What is the target?

It is D,D-heptose 1,7-bisphosphate phosphatase from the Bacteroidota/Chlorobiota group.

Target sequence: MMTPALFLDRDGIINRRRVGDYVKRWEEFEFLPDIFTVLPQAHAAGLMVVVVTNQRGIARGLMTEDDLVAIHQQMQQQLQERTGGHQMDAIYHCPHGSADGCDCRKPNPGMLLRAAAERNIALAESWLIGDSETDVEAGIAAGCRAVLVDAAPPATAAEATTATLAAAWEYVARSIAAAGLRQRAASSNHS

The starting design, a 64-residue minibinder: MSKKEIKEKRFKEVQTNAKLLAEAIKQLREALKGGKNSKEYKKIKKRVKFRFKGLILLIKLFLQ

Here is the predicted structure of the unmutated complex.
């Protein structure tokens, strides 16, 4: 049985984006508060929670793969401690620059497609929440539904726009609940 | 997963995304009634573009 996922961008969704720079060490990582509520609720709704993040700082030589691993280990530890045991189910990153021609850098859907193959994810029942149109494009191209988090939203292909991760999750949760009600009504009425 | 199972999964992904593209095109036709400059039309036009790009990639992966 394939499982639906909530795909999350990292920078600007889980942690505060460093404008004009990168999170290169744990001390530079600042959680945004909504993830501590959203992560347990997504798990309670039956979703895997999977991070998909572009990390061009590696291609630029500003940090290493090991630096990123250390950041993500601390992130997962803090999530576990502050949510009563919840952590991201998987974390995928693209280390490449925009000119490298890779399969994984968003807006290419490659990280989402790889996650689906490795974790048996039902992409058409899955969601992406990100803070840029690059994220929205990757999610839609992978076959997911997409929500944009932006307080002053641009023109977007996203299904909805919200000012915060919590509001984006609320939209997703309502959509899942509505789909369950339609399935229950259809089952009771079919011959 | 076996190679046969992977191939079948990729085929189903192509089918699902073709259906999603068709649904988006239907929505685009409805949105056109409000004009090509409407916010709704521009939104759905981008969605059609992204679905199409995704479908092409999924077909390439299936055919490898």
């Amino acid at each position: 049985m394939m499982t639906p996922a909530l795909f999350l961008d990292r920078d600007g969704i889980i942690n505060r984006r460093r404008v004009g720079d990168y999170v290169k060490r744990w001390e530079e990582f600042e959680f945004l508060p909504d993830i501590f509520t959203v992560l347990p609720q997504a798990h309670a709704a039956g979703l895997m929670v999977v991070v998909v993040t572009n990390q061009r700082g590696i291609a630029r030589g500003l940090m290493t793969e090991d630096d990123l691993v250390a950041i993500h280990q601390q992130m997962q530890q803090q999530l576990q401690e502050r949510t009563g045991g919840h952590q991201m189910d998987a974390i995928y990153h693209c280390p490449h620059g925009s000119a490298d021609g890779c399969d994984c850098r968003k807006p290419n859907p490659g990280m989402l497609l790889r996650a689906a193959a490795e974790r048996n994810i039902a992409l058409a029942e899955s969601w992406l929440i990100g803070d840029s149109e690059t994220d929205v494009e990757a999610g839609i191209a992978a076959g997911c539904r997409a929500v944009l988090v932006d307080a002053a939203p641009p023109a977007t292909a996203a299904e909805a726009t919200t000012a915060t991760l919590a509001a984006a999750w609320e939209y997703v949760a309502r959509s899942i609940a509505a789909a369950g009600l339609r399935q229950r009504a259809a089952s009771s009425n079919h011959s | 997963m076996s190679k046969k199972e992977i191939k079948e999964k990729r085929f189903k992904e192509v089918q699902t995304n073709a259906k999603l593209l068709a649904e988006a095109i239907k929505q685009l036709r409805e949105a056109l009634k409000g004009g090509k400059n409407s916010k709704e039309y521009k939104k759905i036009k981008k969605r059609v573009k992204f679905r199409f790009k995704g479908l092409i990639l999924l077909i390439k992966l299936f055919l490898q």

Where is the site?

It spans the target's helical stretches Pro109–Ala117 and Glu133–Ala142 and nearby loops, including Ala155–Glu159. All structures and changes in binding here are computed, and no measurement has confirmed them.

Each step mutates the template, the best binder so far. Residues numbered above 100 belong to the target, as does Met2; the others are the binder's.

## Step 1: Phe50Tyr

Phe50, on binder helix 2, lies against the target's Glu133, Glu137, Ile140 and Ala157. What does Phe50Tyr do?

Prediction: The mutation is helpful, and this design becomes the template. Tyrosine keeps those contacts and hydrogen-bonds to Glu133, while Lys46 loses its salt bridge to that residue. The ring probably suits a patch that is hydrophobic with an acidic rim, which the added hydroxyl can engage.

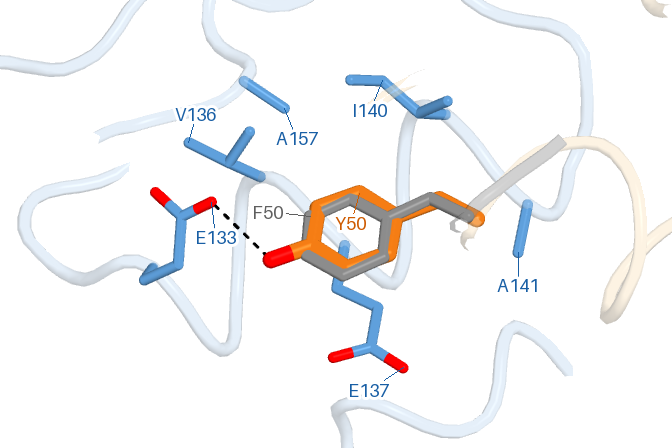
Phe50Tyr near Glu133, Glu137 and Ile140, with the old side chain gray, the new one orange and target residues blue. Each close-up shows one of several predicted models, with close polar atoms joined by dashes; the description keeps to bonds found in a majority of the models.

## Step 2: Arg47Lys and Tyr50Glu

Arg47, also on helix 2, touches Ile140 and hydrogen-bonds to the Ala157 backbone, while Tyr50 bonds to Glu133. How do Arg47Lys and Tyr50Glu fare?

Prediction: The pair is severely damaging, and the binder cannot be placed reliably. Glutamate would remove the ring and put negative charge near two target glutamates, a plausible cause, though the lysine may contribute.

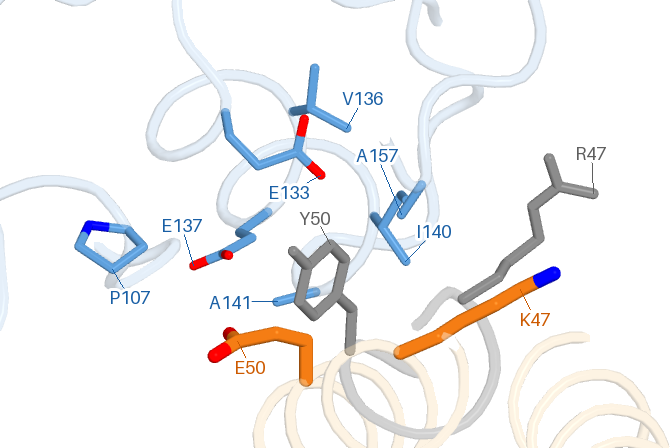
Tyr50Glu and Arg47Lys with Glu133, Glu137, Ile140 and Ala157.

## Step 3: Lys9Phe and Arg47Val

Lys9, on helix 1, hydrogen-bonds to Asn120 and the Ala116 backbone, and Arg47 reaches Ile140 and Ala157. What follows from Lys9Phe with Arg47Val?

Prediction: Computed binding goes up, and both mutations join Tyr50 in the template. Phe9 rests on Met2, Ala116 and Ala117, and Val47 on Ile140 and Ala157. Covering these nonpolar surfaces may outweigh the lost hydrogen bonds, but neither mutation can be credited separately.

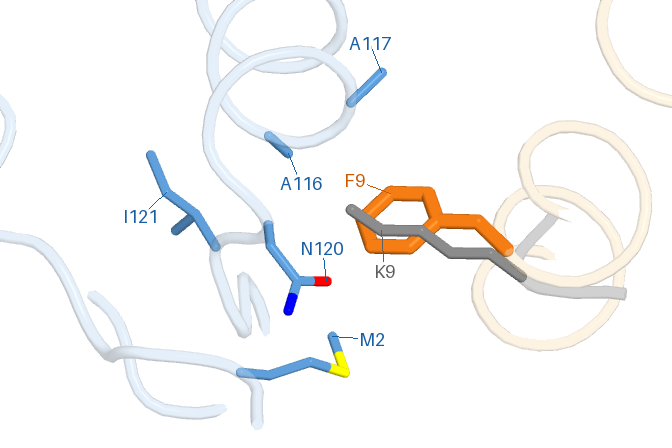
Lys9Phe beside Met2, Ala116, Ala117 and Asn120.

## Step 4: Asn17Gln and Leu57Trp

Asn17, on helix 1, grazes Ala141, Ala142 and Gly143, while Leu57, on helix 2, sits against Pro109. What happens with Asn17Gln and Leu57Trp?

Prediction: Together they are very harmful. Gln17 meets Leu113 and bonds to the Ala142 backbone, and Trp57 touches Asp103, Leu113 and Arg114. The binder shifts, pulling Leu20 off Gly143, so the larger side chains may gain their contacts at the expense of the overall fit.

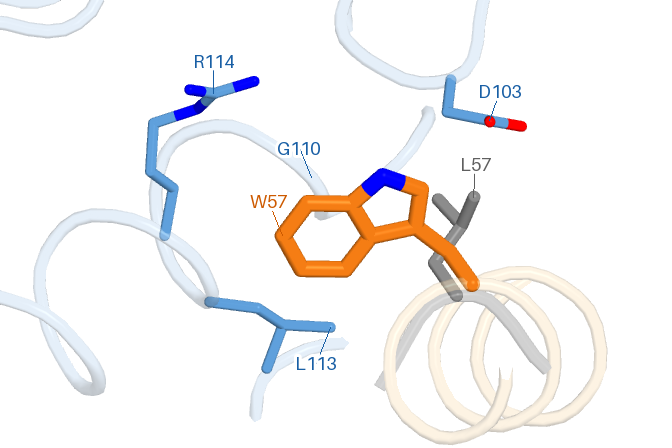
Leu57Trp near Asp103, Leu113 and Arg114, with the binders superimposed.

## Step 5: Phe9Trp and Tyr50Trp

Phe9 covers Met2, Ala116 and Ala117, and Tyr50 spans Glu133 to Ala157 across Ile140. What is the effect of Phe9Trp and Tyr50Trp?

Prediction: Computed binding falls steeply, and no dependable arrangement of the complex emerges. Tryptophan's double ring may be too bulky at one or both positions.

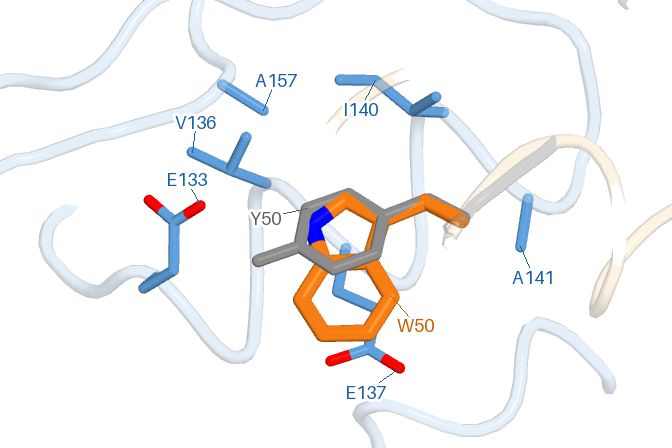
Tyr50Trp among Glu133, Glu137, Ile140 and Ala157, with the binders superimposed.

## Step 6: Leu20Tyr and Arg51Ser

Leu20, on helix 1, touches Gly143. Arg51, on helix 2, lies along Ile140 and bonds to its backbone. How do Leu20Tyr and Arg51Ser affect the design?

Prediction: The combination is highly damaging. Tyr20 still meets Gly143, but Ser51 only brushes Ile140 and Ala141, and the binder moves, taking Phe9 off Ala116 and Ala117. Serine is probably too short to replace arginine, although the tyrosine could share the blame.

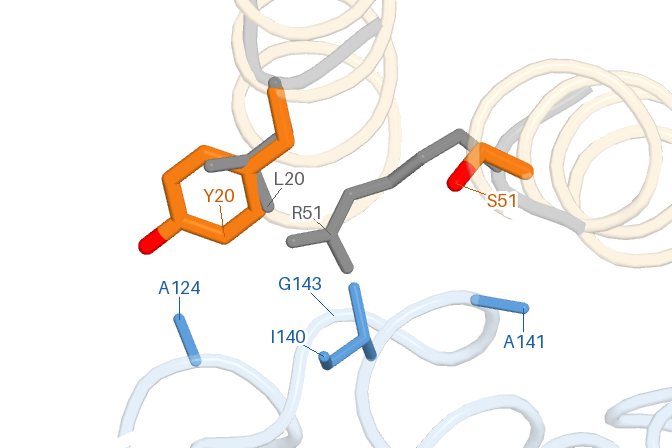
Arg51Ser and Leu20Tyr near Ile140, Ala141 and Gly143, with the binders superimposed.

## Step 7: Phe9Asn and Arg51Val

Phe9 rests on Met2 and two target alanines, and Arg51 on Ile140. What comes of Phe9Asn with Arg51Val?

Prediction: Computed binding goes down. Asn9 keeps Met2 and hydrogen-bonds to Asn120 but leaves the alanines. Val51 hardly reaches Ile140, and Val47 loses it too. Reduced nonpolar coverage of both patches is a likely explanation.

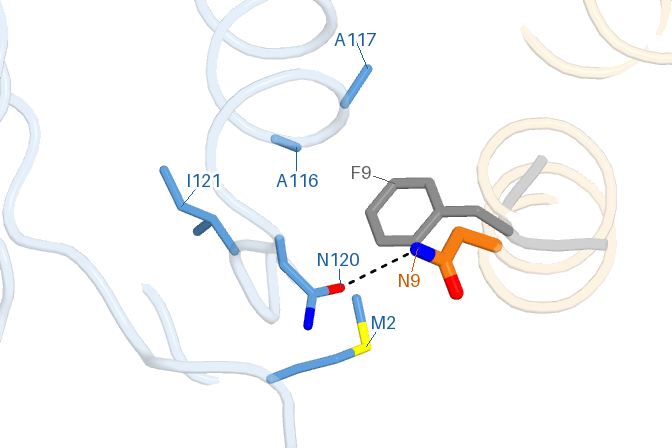
Phe9Asn with Met2, Ala116, Ala117 and Asn120.

## Step 8: Asn17Leu

Asn17 makes only glancing contact with Ala141, Ala142 and Gly143. Does Asn17Leu change anything?

Prediction: The mutation is tolerated but brings no clear gain, so the template keeps Asn17. Leucine merely skims Ile140, Ala141 and Gly143, probably burying little surface. Arg51 loses its hydrogen bond to Ile140, which suggests that this bond alone is not decisive.

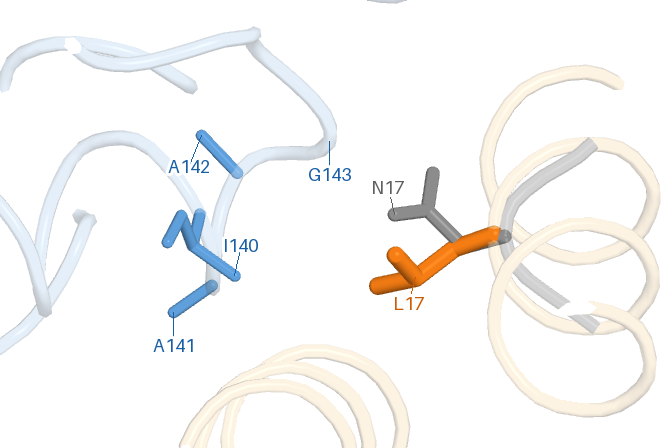
Asn17Leu beside Ile140, Ala141, Ala142 and Gly143.

## Step 9: Phe9Leu and Val47Leu

Phe9 contacts Met2, Ala116 and Ala117, while Val47 contacts Ile140 and Ala157. How does the design respond to Phe9Leu and Val47Leu?

Prediction: These mutations are harmful. Leu9 trades Ala116 for Asn120, Leu47 trades Ala157 for Ala141, and Lys43 loses its contacts with Ala157 and the Glu159 backbone. Both positions stay hydrophobic, so shape seems to matter at one or both.

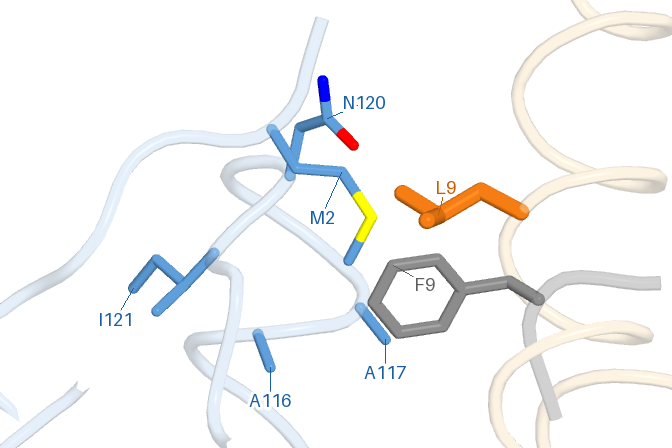
Phe9Leu near Met2, Ala116, Ala117 and Asn120.

## Step 10: Ile6Arg

Ile6, on helix 1, has no lasting contact with the target. What does Ile6Arg do?

Prediction: Computed binding drops. Arginine makes no lasting contact either, yet the binder shifts, separating Met1 from Ala117 and Leu20 from Gly143. The contacts at position 6 do not explain this.

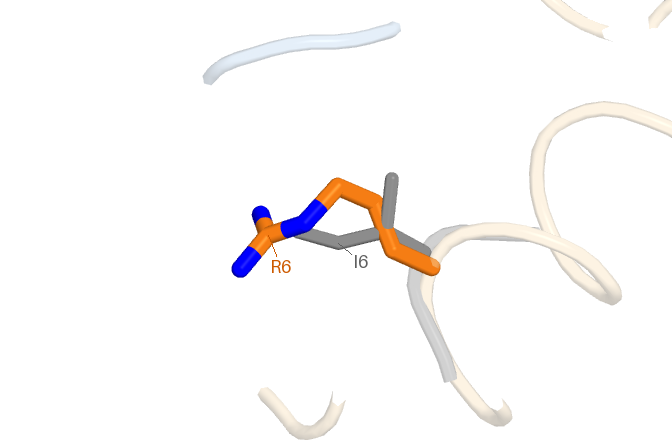
Ile6Arg with the binders superimposed and no target residue close enough to draw.

## Step 11: Glu13Met and Tyr50Trp

Glu13, on helix 1, lightly touches Leu113, Ala116 and Leu123, and Tyr50 hydrogen-bonds to Glu133. What results from Glu13Met with Tyr50Trp?

Prediction: The damage is large. Met13 only grazes Leu123. Trp50 keeps tyrosine's neighbors and adds Val136, but loses the hydrogen bond. Since phenylalanine also lacks that bond, bulk may be part of the problem. Tyr50Trp is shared with step 5, which casts suspicion on it without isolating it.

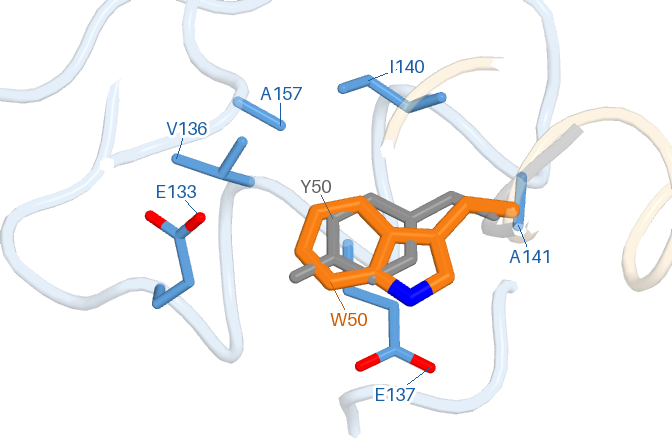
Tyr50Trp with Glu133, Val136, Glu137, Ile140 and Ala157.

## Step 12: Lys46Glu and Leu61Phe

On helix 2, Lys46 runs along Ala155, Thr156 and Ala157, and Leu61 just reaches Leu113. How do Lys46Glu and Leu61Phe fare?

Prediction: The pair is damaging. Phe61 settles against Asp103 and Leu113, and Lys60 gains a salt bridge to Asp103, but Glu46 retains only faint contact with Ala157. Losing the loop contacts and placing an acid near Glu133 may cost more than those gains return.

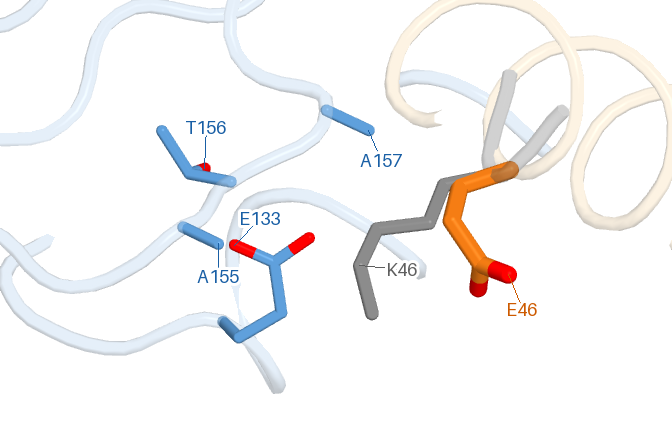
Lys46Glu near Glu133, Ala155, Thr156 and Ala157.

## Step 13: Tyr50Lys and Leu61Ile

Tyr50 lies over Ile140 and the neighboring glutamates, while Leu61 skims Leu113. What happens with Tyr50Lys and Leu61Ile?

Prediction: Computed binding goes down sharply, and the binder's placement becomes uncertain. Leu61 has little contact to lose, so position 50 is the likelier cause. Positive charge, though complementary to the glutamates, apparently cannot replace the ring.

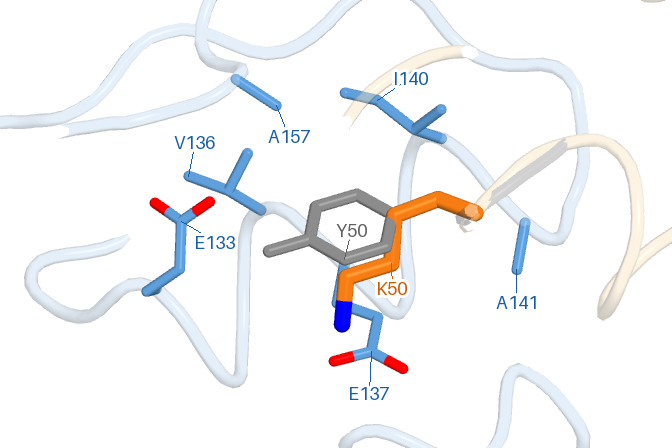
Tyr50Lys among Glu133, Glu137, Ile140 and Ala157, with the binders superimposed.

## Step 14: Asn17Gln

Asn17 sits loosely by Ala141, Ala142 and Gly143. What does Asn17Gln do on its own?

Prediction: It is harmful, though less so than with Leu57Trp in step 4. Gln17 hydrogen-bonds to the Ala141 backbone, but the binder shifts and Phe9 leaves Ala116 and Ala117. The new bond may come at the price of better packing elsewhere.

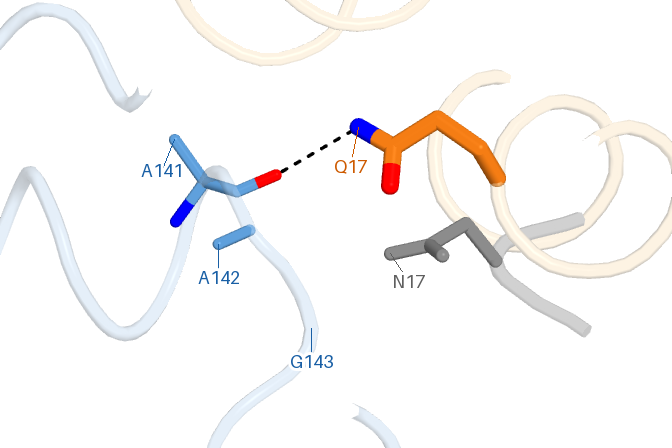
Asn17Gln beside Ala141, Ala142 and Gly143.

## Step 15: Asn17Arg and Leu57Ile

Asn17 has only light contact around Ala142, and Leu57 leans on Pro109. What is the effect of Asn17Arg and Leu57Ile?

Prediction: Computed binding declines. Arg17 bonds to the backbones of Ala141 and Ala142 and touches Gly143, and Ile57 keeps Pro109. However, Leu58 loses Leu113 and Arg51 loses its bond to Ile140. Either mutation might disturb how helix 2 sits.

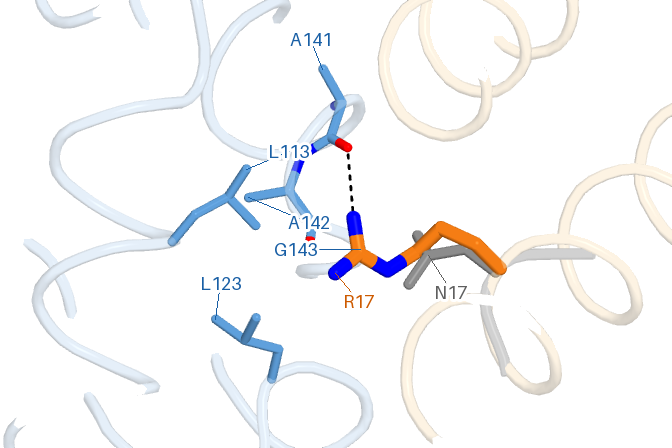
Asn17Arg with Leu113, Leu123, Ala141, Ala142 and Gly143.

## The resulting design

Which design is best overall?

The template from step 3, carrying Lys9Phe, Arg47Val and Phe50Tyr, has far better predicted binding than the start and a confidently modelled interface.

Final sequence: MSKKEIKEFRFKEVQTNAKLLAEAIKQLREALKGGKNSKEYKKIKKVVKYRFKGLILLIKLFLQ

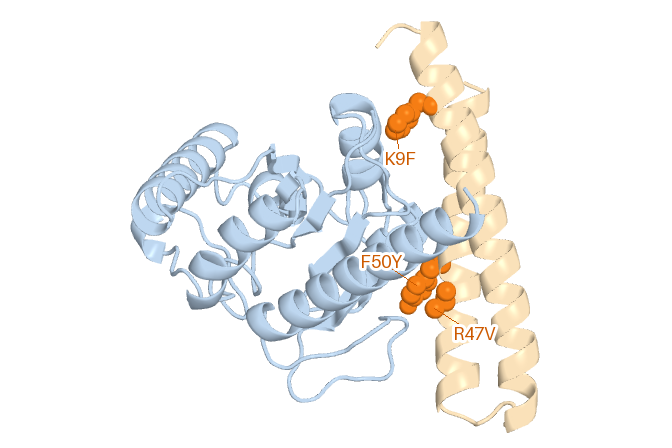
The whole final complex, with the target pale blue, the binder pale orange and side chains that differ from the start as orange spheres.

What does this target want from a binder?

The predictions favor tyrosine at position 50, with its ring on Ile140 and Ala157 and its hydroxyl at Glu133. They also favor the pairing of compact Val47 on the same patch with Phe9 over Met2, Ala116 and Ala117.

Around these, the best model keeps long, basic side chains: Lys43 and Lys46 along the Ala155–Glu159 loop, Arg51 on Ile140, and Lys53 in a salt bridge with Glu137. Leucines at 20, 57 and 58 cover Gly143, Pro109 and Leu113, respectively.

The predictions disfavor charge or tryptophan at 50, short side chains at 51, an acid at 46, and replacing Phe9, although all of these are tested only in pairs. Ile6Arg and Asn17Gln each lower computed binding alone. In these models, an added contact is a poor bargain when it comes with a displaced interface.